Biochemist: An arginine on one strand of the target faces acidic side chains in the binder's loop. The target is a DNA-binding MerR transcriptional regulator from Pseudonocardiaceae, possibly just one domain of it.

Its sequence is MDVREARRRGYQSAGEVAELLGVTPRTVHYYEEQGLVSPRRTDKGTRFYSDFDVRRLEVCVRLAGLGVPIKTIARLAQTRPSSGTGEESSHALVDVFGEIRTTFRQSLAGLRYMLADLEKTERLVRTCWNCPNKPNRLDCPECPCERELDSAFILSLTWDPDRPEPAAGAPDTRDGAG

The starting minibinder is GSEELAQMIEKLREMDRNGEDYDFEVVAWKASEESIRAFLSELENHPSLFSELSEKTYKLAVGQTEDKLEE

Modelled complex:
């Protein structure tokens, strides 16, 4: 196969595939190293990816972006060729699907928590909507948001990074000795 | 200067060291026709590159850049 034949078939180069899928070329190369895609080469050694190769890569990119480990993605690709029967491969694939389903369910639970936290954080921040104070502990010492830092997860990142240590011991009475 | 040409030479040397052609292939594919022709001219006019590069690396680099020119 030469370049003209690859283009006639609609095949794409390594750089084009990476651009199409929104990943770095190094990511595409990594999937080839893991055996997840095997592009054809021209007689002169240039890689060209068929539509099917691109589809396989697209699946890898999407699953990885949703938190599926590379080893689980590889098992999707390797189960049928390593199985002796359709019964064997189908049962093994369903097991892999179960692992992926668990990953998705855990991600959904995490997202639901973070969305609820974000809504709570926004409600707290909106109490400052018309606040004239500079947003720091010295100029806004009675801010109600500070009381919620332990219960509003995202809020903690938006807040002053320097929390003063409570004074050690009793209140300062030294200047009263006069 | 020619940043694309310099990148192609850098990746050529990496390919010769580690045997991996992917990074060179991507850089060459993105390079302008002018840079490709300059790269091929450098290889042709510098016989010392033959003695320093493995035959496998030389053939692969030439083939991939010639494929780009044919496109």
């Amino acid at each position: 196969m030469d370049v003209r034949e690859a283009r006639r078939r609609g095949y794409q180069s390594a750089g084009e595939v990476a651009e199409l899928l929104g990943v770095t070329p190094r990511t595409v190369h990594y999937y080839e190293e893991q055996g997840l895609v095997s592009p054809r080469r021209t007689d002169k050694g240039t890689r060209f990816y068929s539509d099917f190769d691109v589809r396989r890569l697209e699946v890898c990119v999407r699953l990885a972006g949703l938190g599926v480990p590379i080893k689980t993605i590889a098992r999707l690709a390797q189960t049928r060729p390593s199985s002796g029967t359709g019964e064997e491969s189908s049962h093994a694939l369903v097991d892999v699907f179960g692992e992926i389903r668990t990953t998705f369910r855990q991600s959904l639970a995490g997202l639901r928590y973070m969305l609820a936290d974000l809504e709570k954080t926004e409600r707290l921040v909106r109490t400052c909507w018309n606040c004239p104070n500079k947003p720091n502990r010295l100029d806004c010492p009675e801010c109600p948001c500070e009381r919620e830092l332990d219960s509003a997860f995202i809020l903690s990142l938006t807040w002053d990074p320097d929390r003063p240590e409570p004074a050690a011991g009793a209140p300062d009475t030294r200047d009263g000795a006069g | 200067g020619s940043e694309e040409l310099a990148q192609m030479i850098e990746k050529l040397r990496e390919m010769d060291r580690n045997g991996e052609d992917y990074d060179f292939e991507v850089v060459a594919w993105k390079a302008s026709e002018e840079s490709i022709r300059a790269f091929l001219s450098e290889l042709e006019n510098h016989p010392s590159l033959f003695s320093e590069l493995s035959e496998k690396t030389y053939k692969l680099a030439v083939g991939q850049t010639e494929d780009k020119l044919e496109e």

How do they meet?

Structural biologist: That arginine is R47. The binder's loop spans it and the target helix bearing P25 and H29, while binder helix 3 lies along target K44, G45 and T46. All structures and binding effects here are computed, not measured.

Biochemist: What does D67E do in helix 3?

Structural biologist: It is expected to hurt. Binder D67 hydrogen-bonds to target T42 and T46 and rests against V3 and K44. The mutant cannot be placed reliably. Glutamate keeps the charge, but may overreach those threonine hydroxyls.

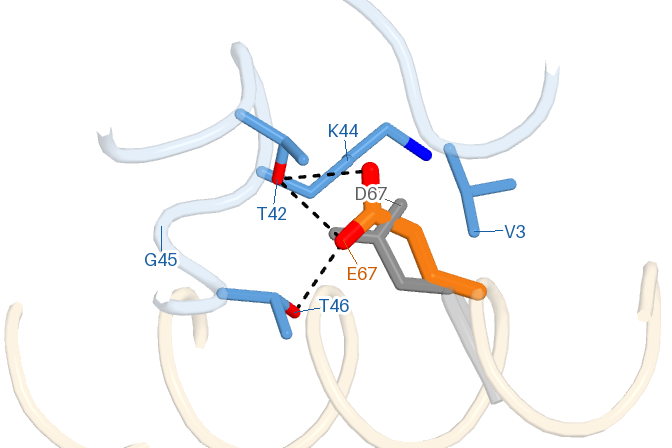
D67E beside target V3, T42, K44 and T46, with the old side chain gray, the new one orange and target residues blue. These views use one predicted model apiece and draw its polar contacts as dashes; the description keeps to bonds found in a majority of the models.

Biochemist: And E25L, in the loop?

Structural biologist: The calculation strongly disfavors it. Binder E25 touches target T46, forms a salt bridge with R47 and hydrogen-bonds to its backbone. Leucine's side chain can make neither bond, which may be why no clear binding mode emerges.

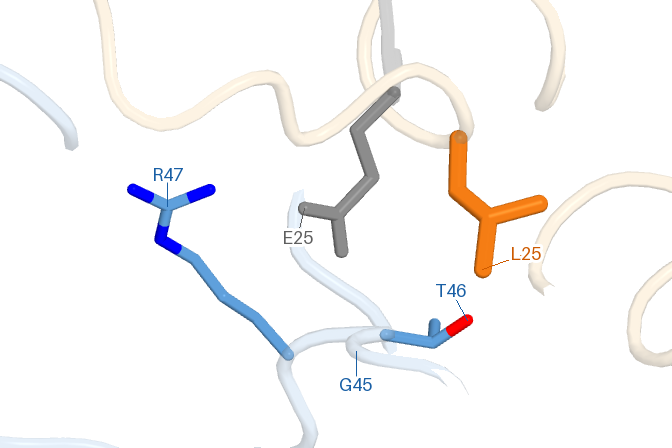
E25L laid onto the earlier design's pose, near target G45, T46 and R47.

Biochemist: What about D21F, in the same loop?

Structural biologist: That mutant is expected to be a much weaker binder. D21 pairs with target R41 and R47. Phenylalanine cannot balance their positive charge, and its placement is uncertain.

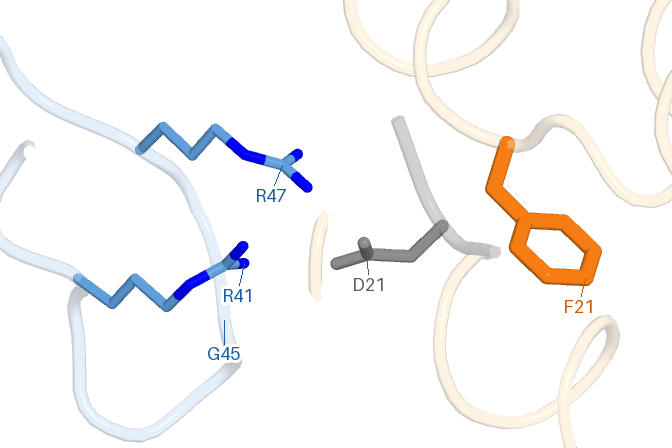
D21F near target R41, G45 and R47.

Biochemist: How does E20K+L60G fare?

Structural biologist: It is less likely to bind, by the model. Loop residue E20 hydrogen-bonds to target H29, though close to the like-charged E33, and L60 in helix 3 touches target G45. Lysine reverses a charge and glycine may loosen the helix. With no dependable pose, either could be responsible.

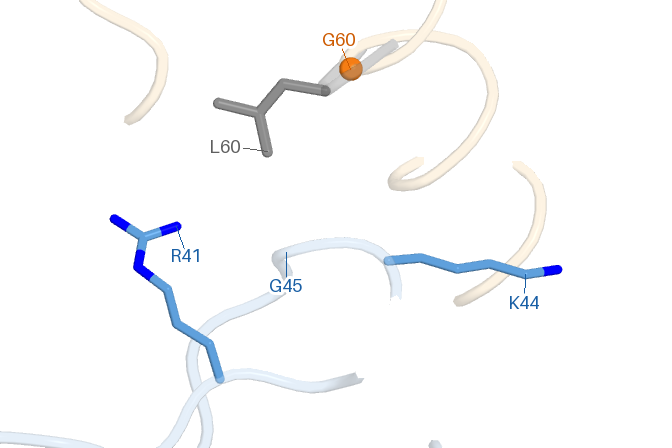
L60G near target R41, K44 and G45.

Biochemist: And D21W+L60S?

Structural biologist: The modelled interaction gets much weaker, with no settled arrangement. Tryptophan forfeits the salt bridges to target R41 and R47, echoing D21F, but serine also shrinks the side chain facing target G45, so the blame cannot be divided.

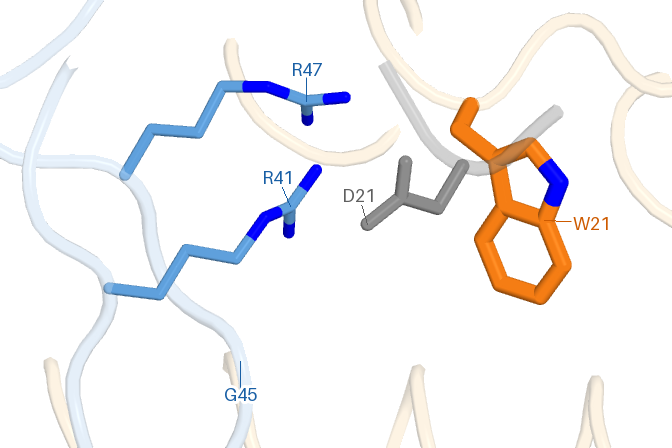
D21W near target R41, G45 and R47.

Biochemist: What happens with L60E+V62I, both in helix 3?

Structural biologist: The pair is expected to help. E60 trades leucine's contact with target G45 for a salt bridge to R41, while neither valine nor isoleucine at 62 consistently touches the target. The binder also shifts: its M15 meets target H29 and its E20 pairs with R26, although its D21 nears the acidic E32 and its Y22 leaves A14 and P25. The new bridges plausibly contribute, but neither change is tested alone. This becomes the best design so far.

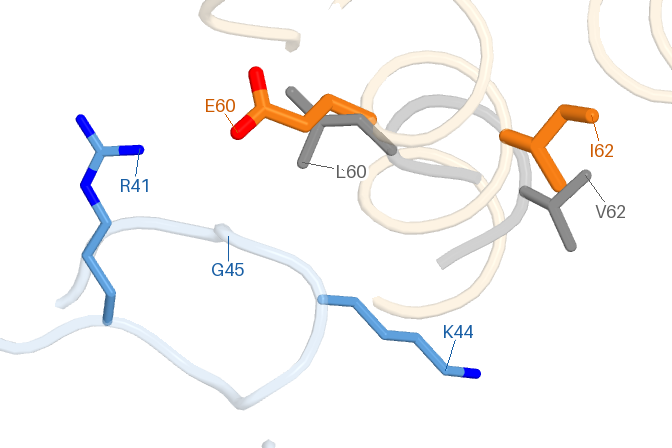
L60E+V62I, with target R41, K44 and G45.

Biochemist: On that background, what does Q7E+D21E do?

Structural biologist: It is expected to be a stronger binder, and both changes are kept. Position 7, in helix 1, has no lasting target contact before or after. E21 lies against target R41 and keeps that salt bridge, but loses aspartate's bonds to R47 and its closeness to E32. Eased repulsion might help, though these contacts do not settle the cause.

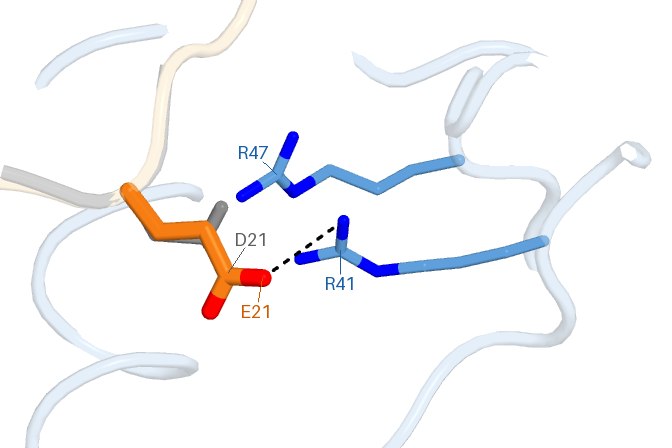
D21E with target R41 and R47.

Biochemist: And E71D, at the binder's C-terminus?

Structural biologist: The calculation favors it, making this the best design so far. Either acid touches target V3 and forms a salt bridge with R7, so the contacts do not explain the gain.

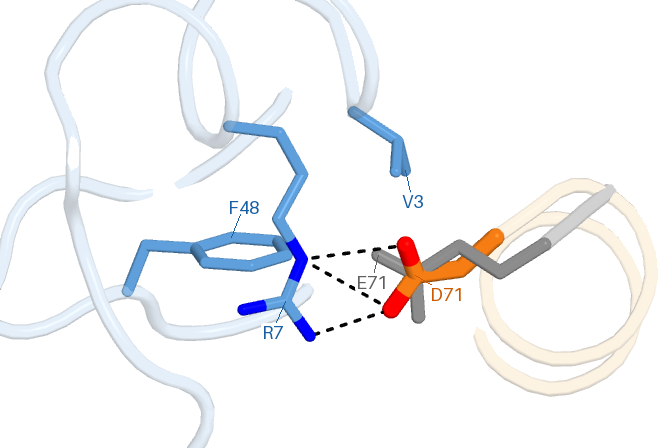
E71D near target V3, R7 and F48.

Biochemist: Back in the loop, what about E20Y+D23I?

Structural biologist: It is far less likely to bind, by the model. Binder E20 bonds to target R26 and H29, and D23 pairs with R47. Each also sits near a target glutamate, but losing the salt bridges probably outweighs any relief from repulsion. The mutant has no trustworthy placement.

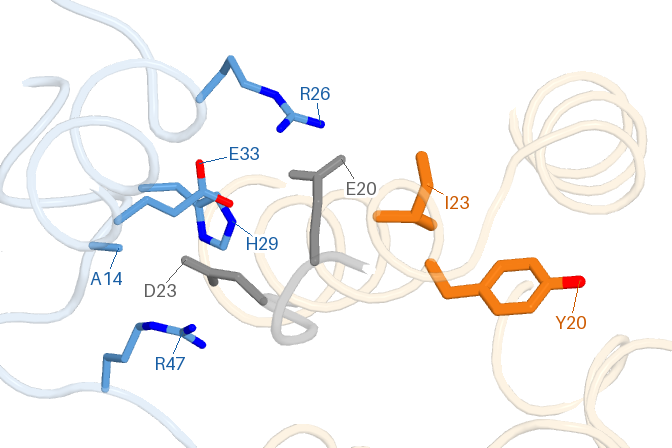
E20Y+D23I laid onto the earlier design's pose, near target R26, H29, E33 and R47.

Biochemist: What does M15D do in helix 1?

Structural biologist: It is expected to hurt badly. Methionine rests against target H29, whereas aspartate makes no consistent contact. Binder V26 also loses H29, and binder Q64 loses target T46. A short, charged side chain seems a poor substitute for a flexible, nonpolar one against that ring.

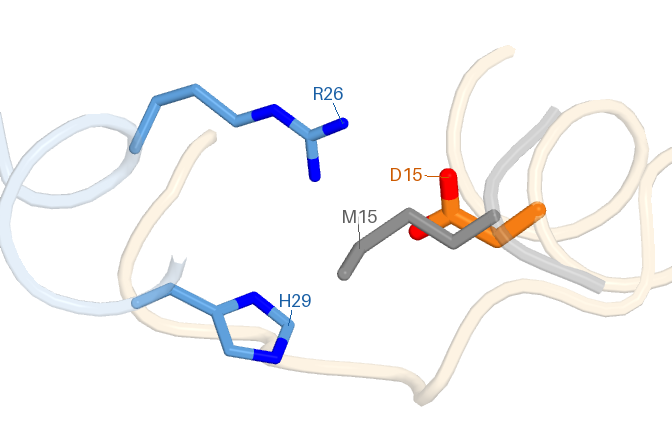
M15D near target R26 and H29.

Biochemist: And E66N+D67Q, in helix 3?

Structural biologist: The modelled interaction becomes far weaker, and the pose is unreliable. Asparagine cannot retain E66's salt bridge to target K44, and glutamine may be too long for D67's hydrogen bonds to target T42 and T46. That fits D67E, but does not isolate either change.

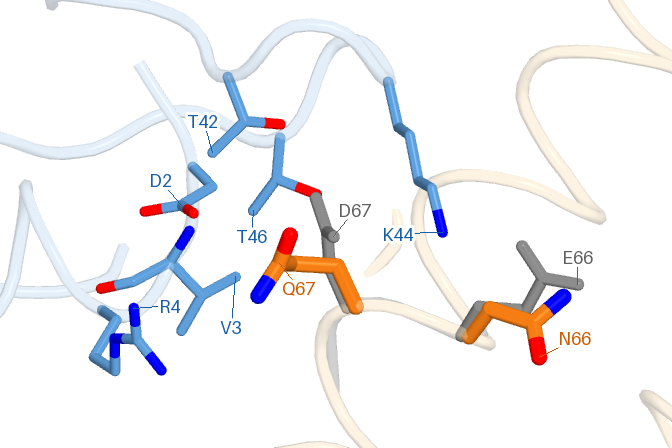
E66N+D67Q laid onto the earlier design's pose, near target V3, T42, K44 and T46.

Biochemist: How about E20Q+Q64E?

Structural biologist: It is heavily disfavored by the calculation. Q20 loses the bonds to target R26 and H29 and only grazes E33. In helix 3, E64 still touches target G45 and T46 but loses the hydrogen bond to the G45 backbone, presumably because a carboxylate cannot donate one as an amide does. Binder E21 and D23 gain hydrogen bonds to target H29, apparently without compensating.

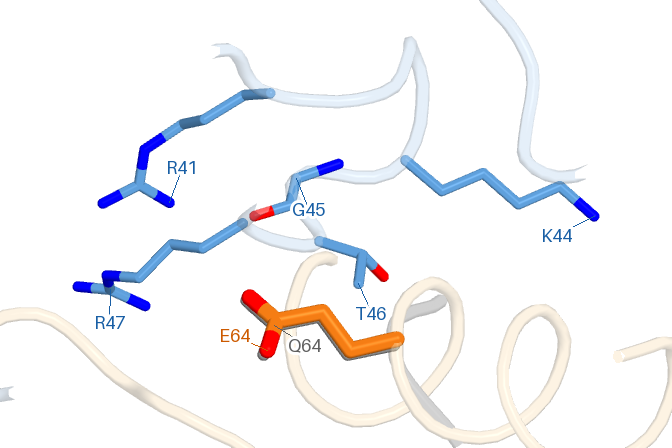
Q64E near target R41, G45, T46 and R47.

Biochemist: What is the prediction for Y22Q+D67P?

Structural biologist: A much weaker binder is expected, with no convincing pose. Loop residue Y22 bonds to target R47 through its backbone, which glutamine could in principle preserve. Proline removes D67's bonds to target T42 and T46 and may distort helix 3. It is the likelier culprit, though that remains an inference.

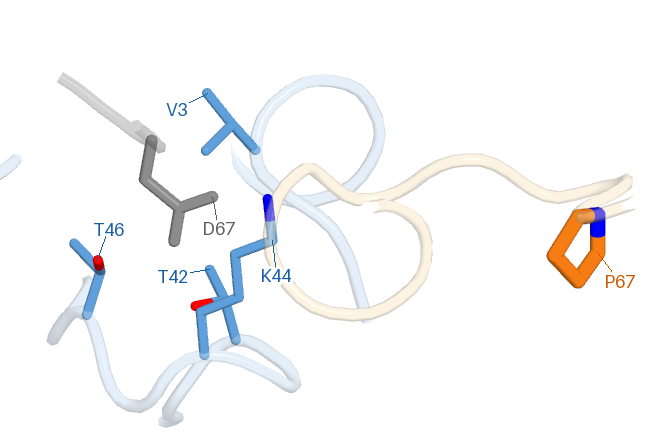
D67P laid onto the earlier design's pose, near target V3, T42, K44 and T46.

Biochemist: And W29L, in the loop?

Structural biologist: By the model, binding becomes much less likely. Binder W29 now spreads across target G15, A18, E19 and P25. Leucine is probably too small to cover that surface, and the mutant's position is unresolved.

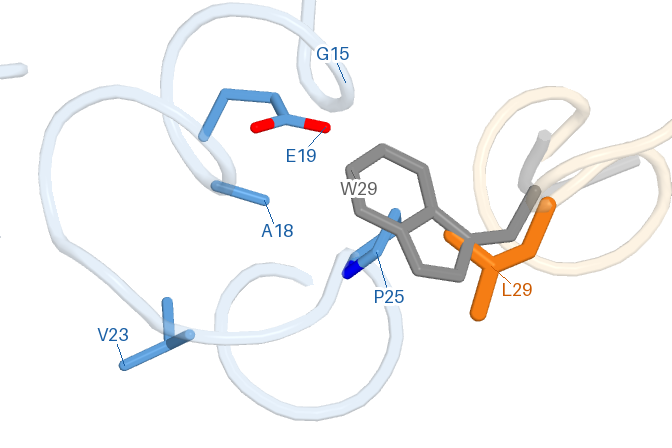
W29L laid onto the earlier design's pose, near target G15, A18, E19 and P25.

Biochemist: What about E25F+D71N?

Structural biologist: This is expected to hurt greatly, and it yields no reliable complex. Binder E25 now lies against target A14, G15 and P25, where a rigid ring may not fit. Asparagine at the terminus gives up the salt bridge to target R7. Either change could account for the loss.

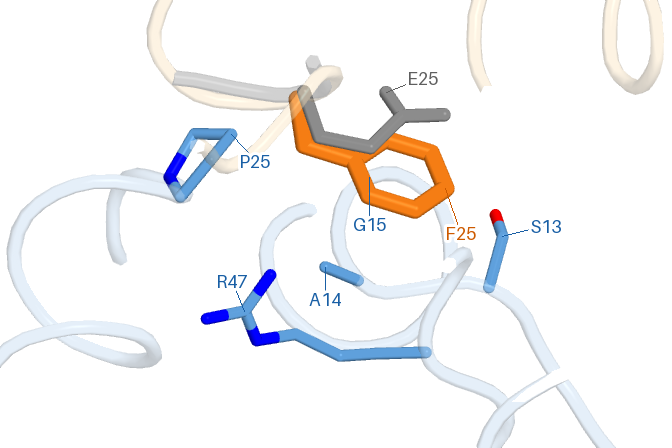
E25F laid onto the earlier design's pose, near target A14, G15, P25 and R47.

Biochemist: Which design is best overall?

Structural biologist: The one carrying Q7E+D21E+L60E+V62I+E71D. It is predicted to bind far better than the start, with a confidently modelled interface.

Its sequence is GSEELAEMIEKLREMDRNGEEYDFEVVAWKASEESIRAFLSELENHPSLFSELSEKTYKEAIGQTEDKLED

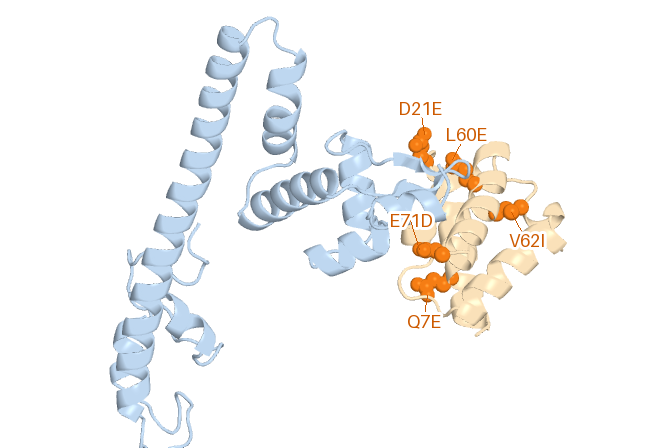
The whole final complex, with the target pale blue, the binder pale orange and side chains that differ from the start as orange spheres.

Biochemist: So what does this target want from a binder?

Structural biologist: The predictions favor acids facing its basic residues: binder E20 at target R26, E21 and E60 at R41, D23 at R47, E66 at K44 and D71 at R7. Length matters too, with aspartate preferred to glutamate at 71 and at 67, where it meets target T42 and T46. Binder Q64 offers an amide to the target's G45 backbone, M15 supplies nonpolar contact with target H29, and W29 covers the patch around target G15 and P25.

They argue against aromatics at binder position 21, hydrophobic replacements for E25, aspartate at 15 and shrinking W29 to leucine. The support for binder positions 20, 23, 60, 64 and 66 is less direct, since each changes only alongside another.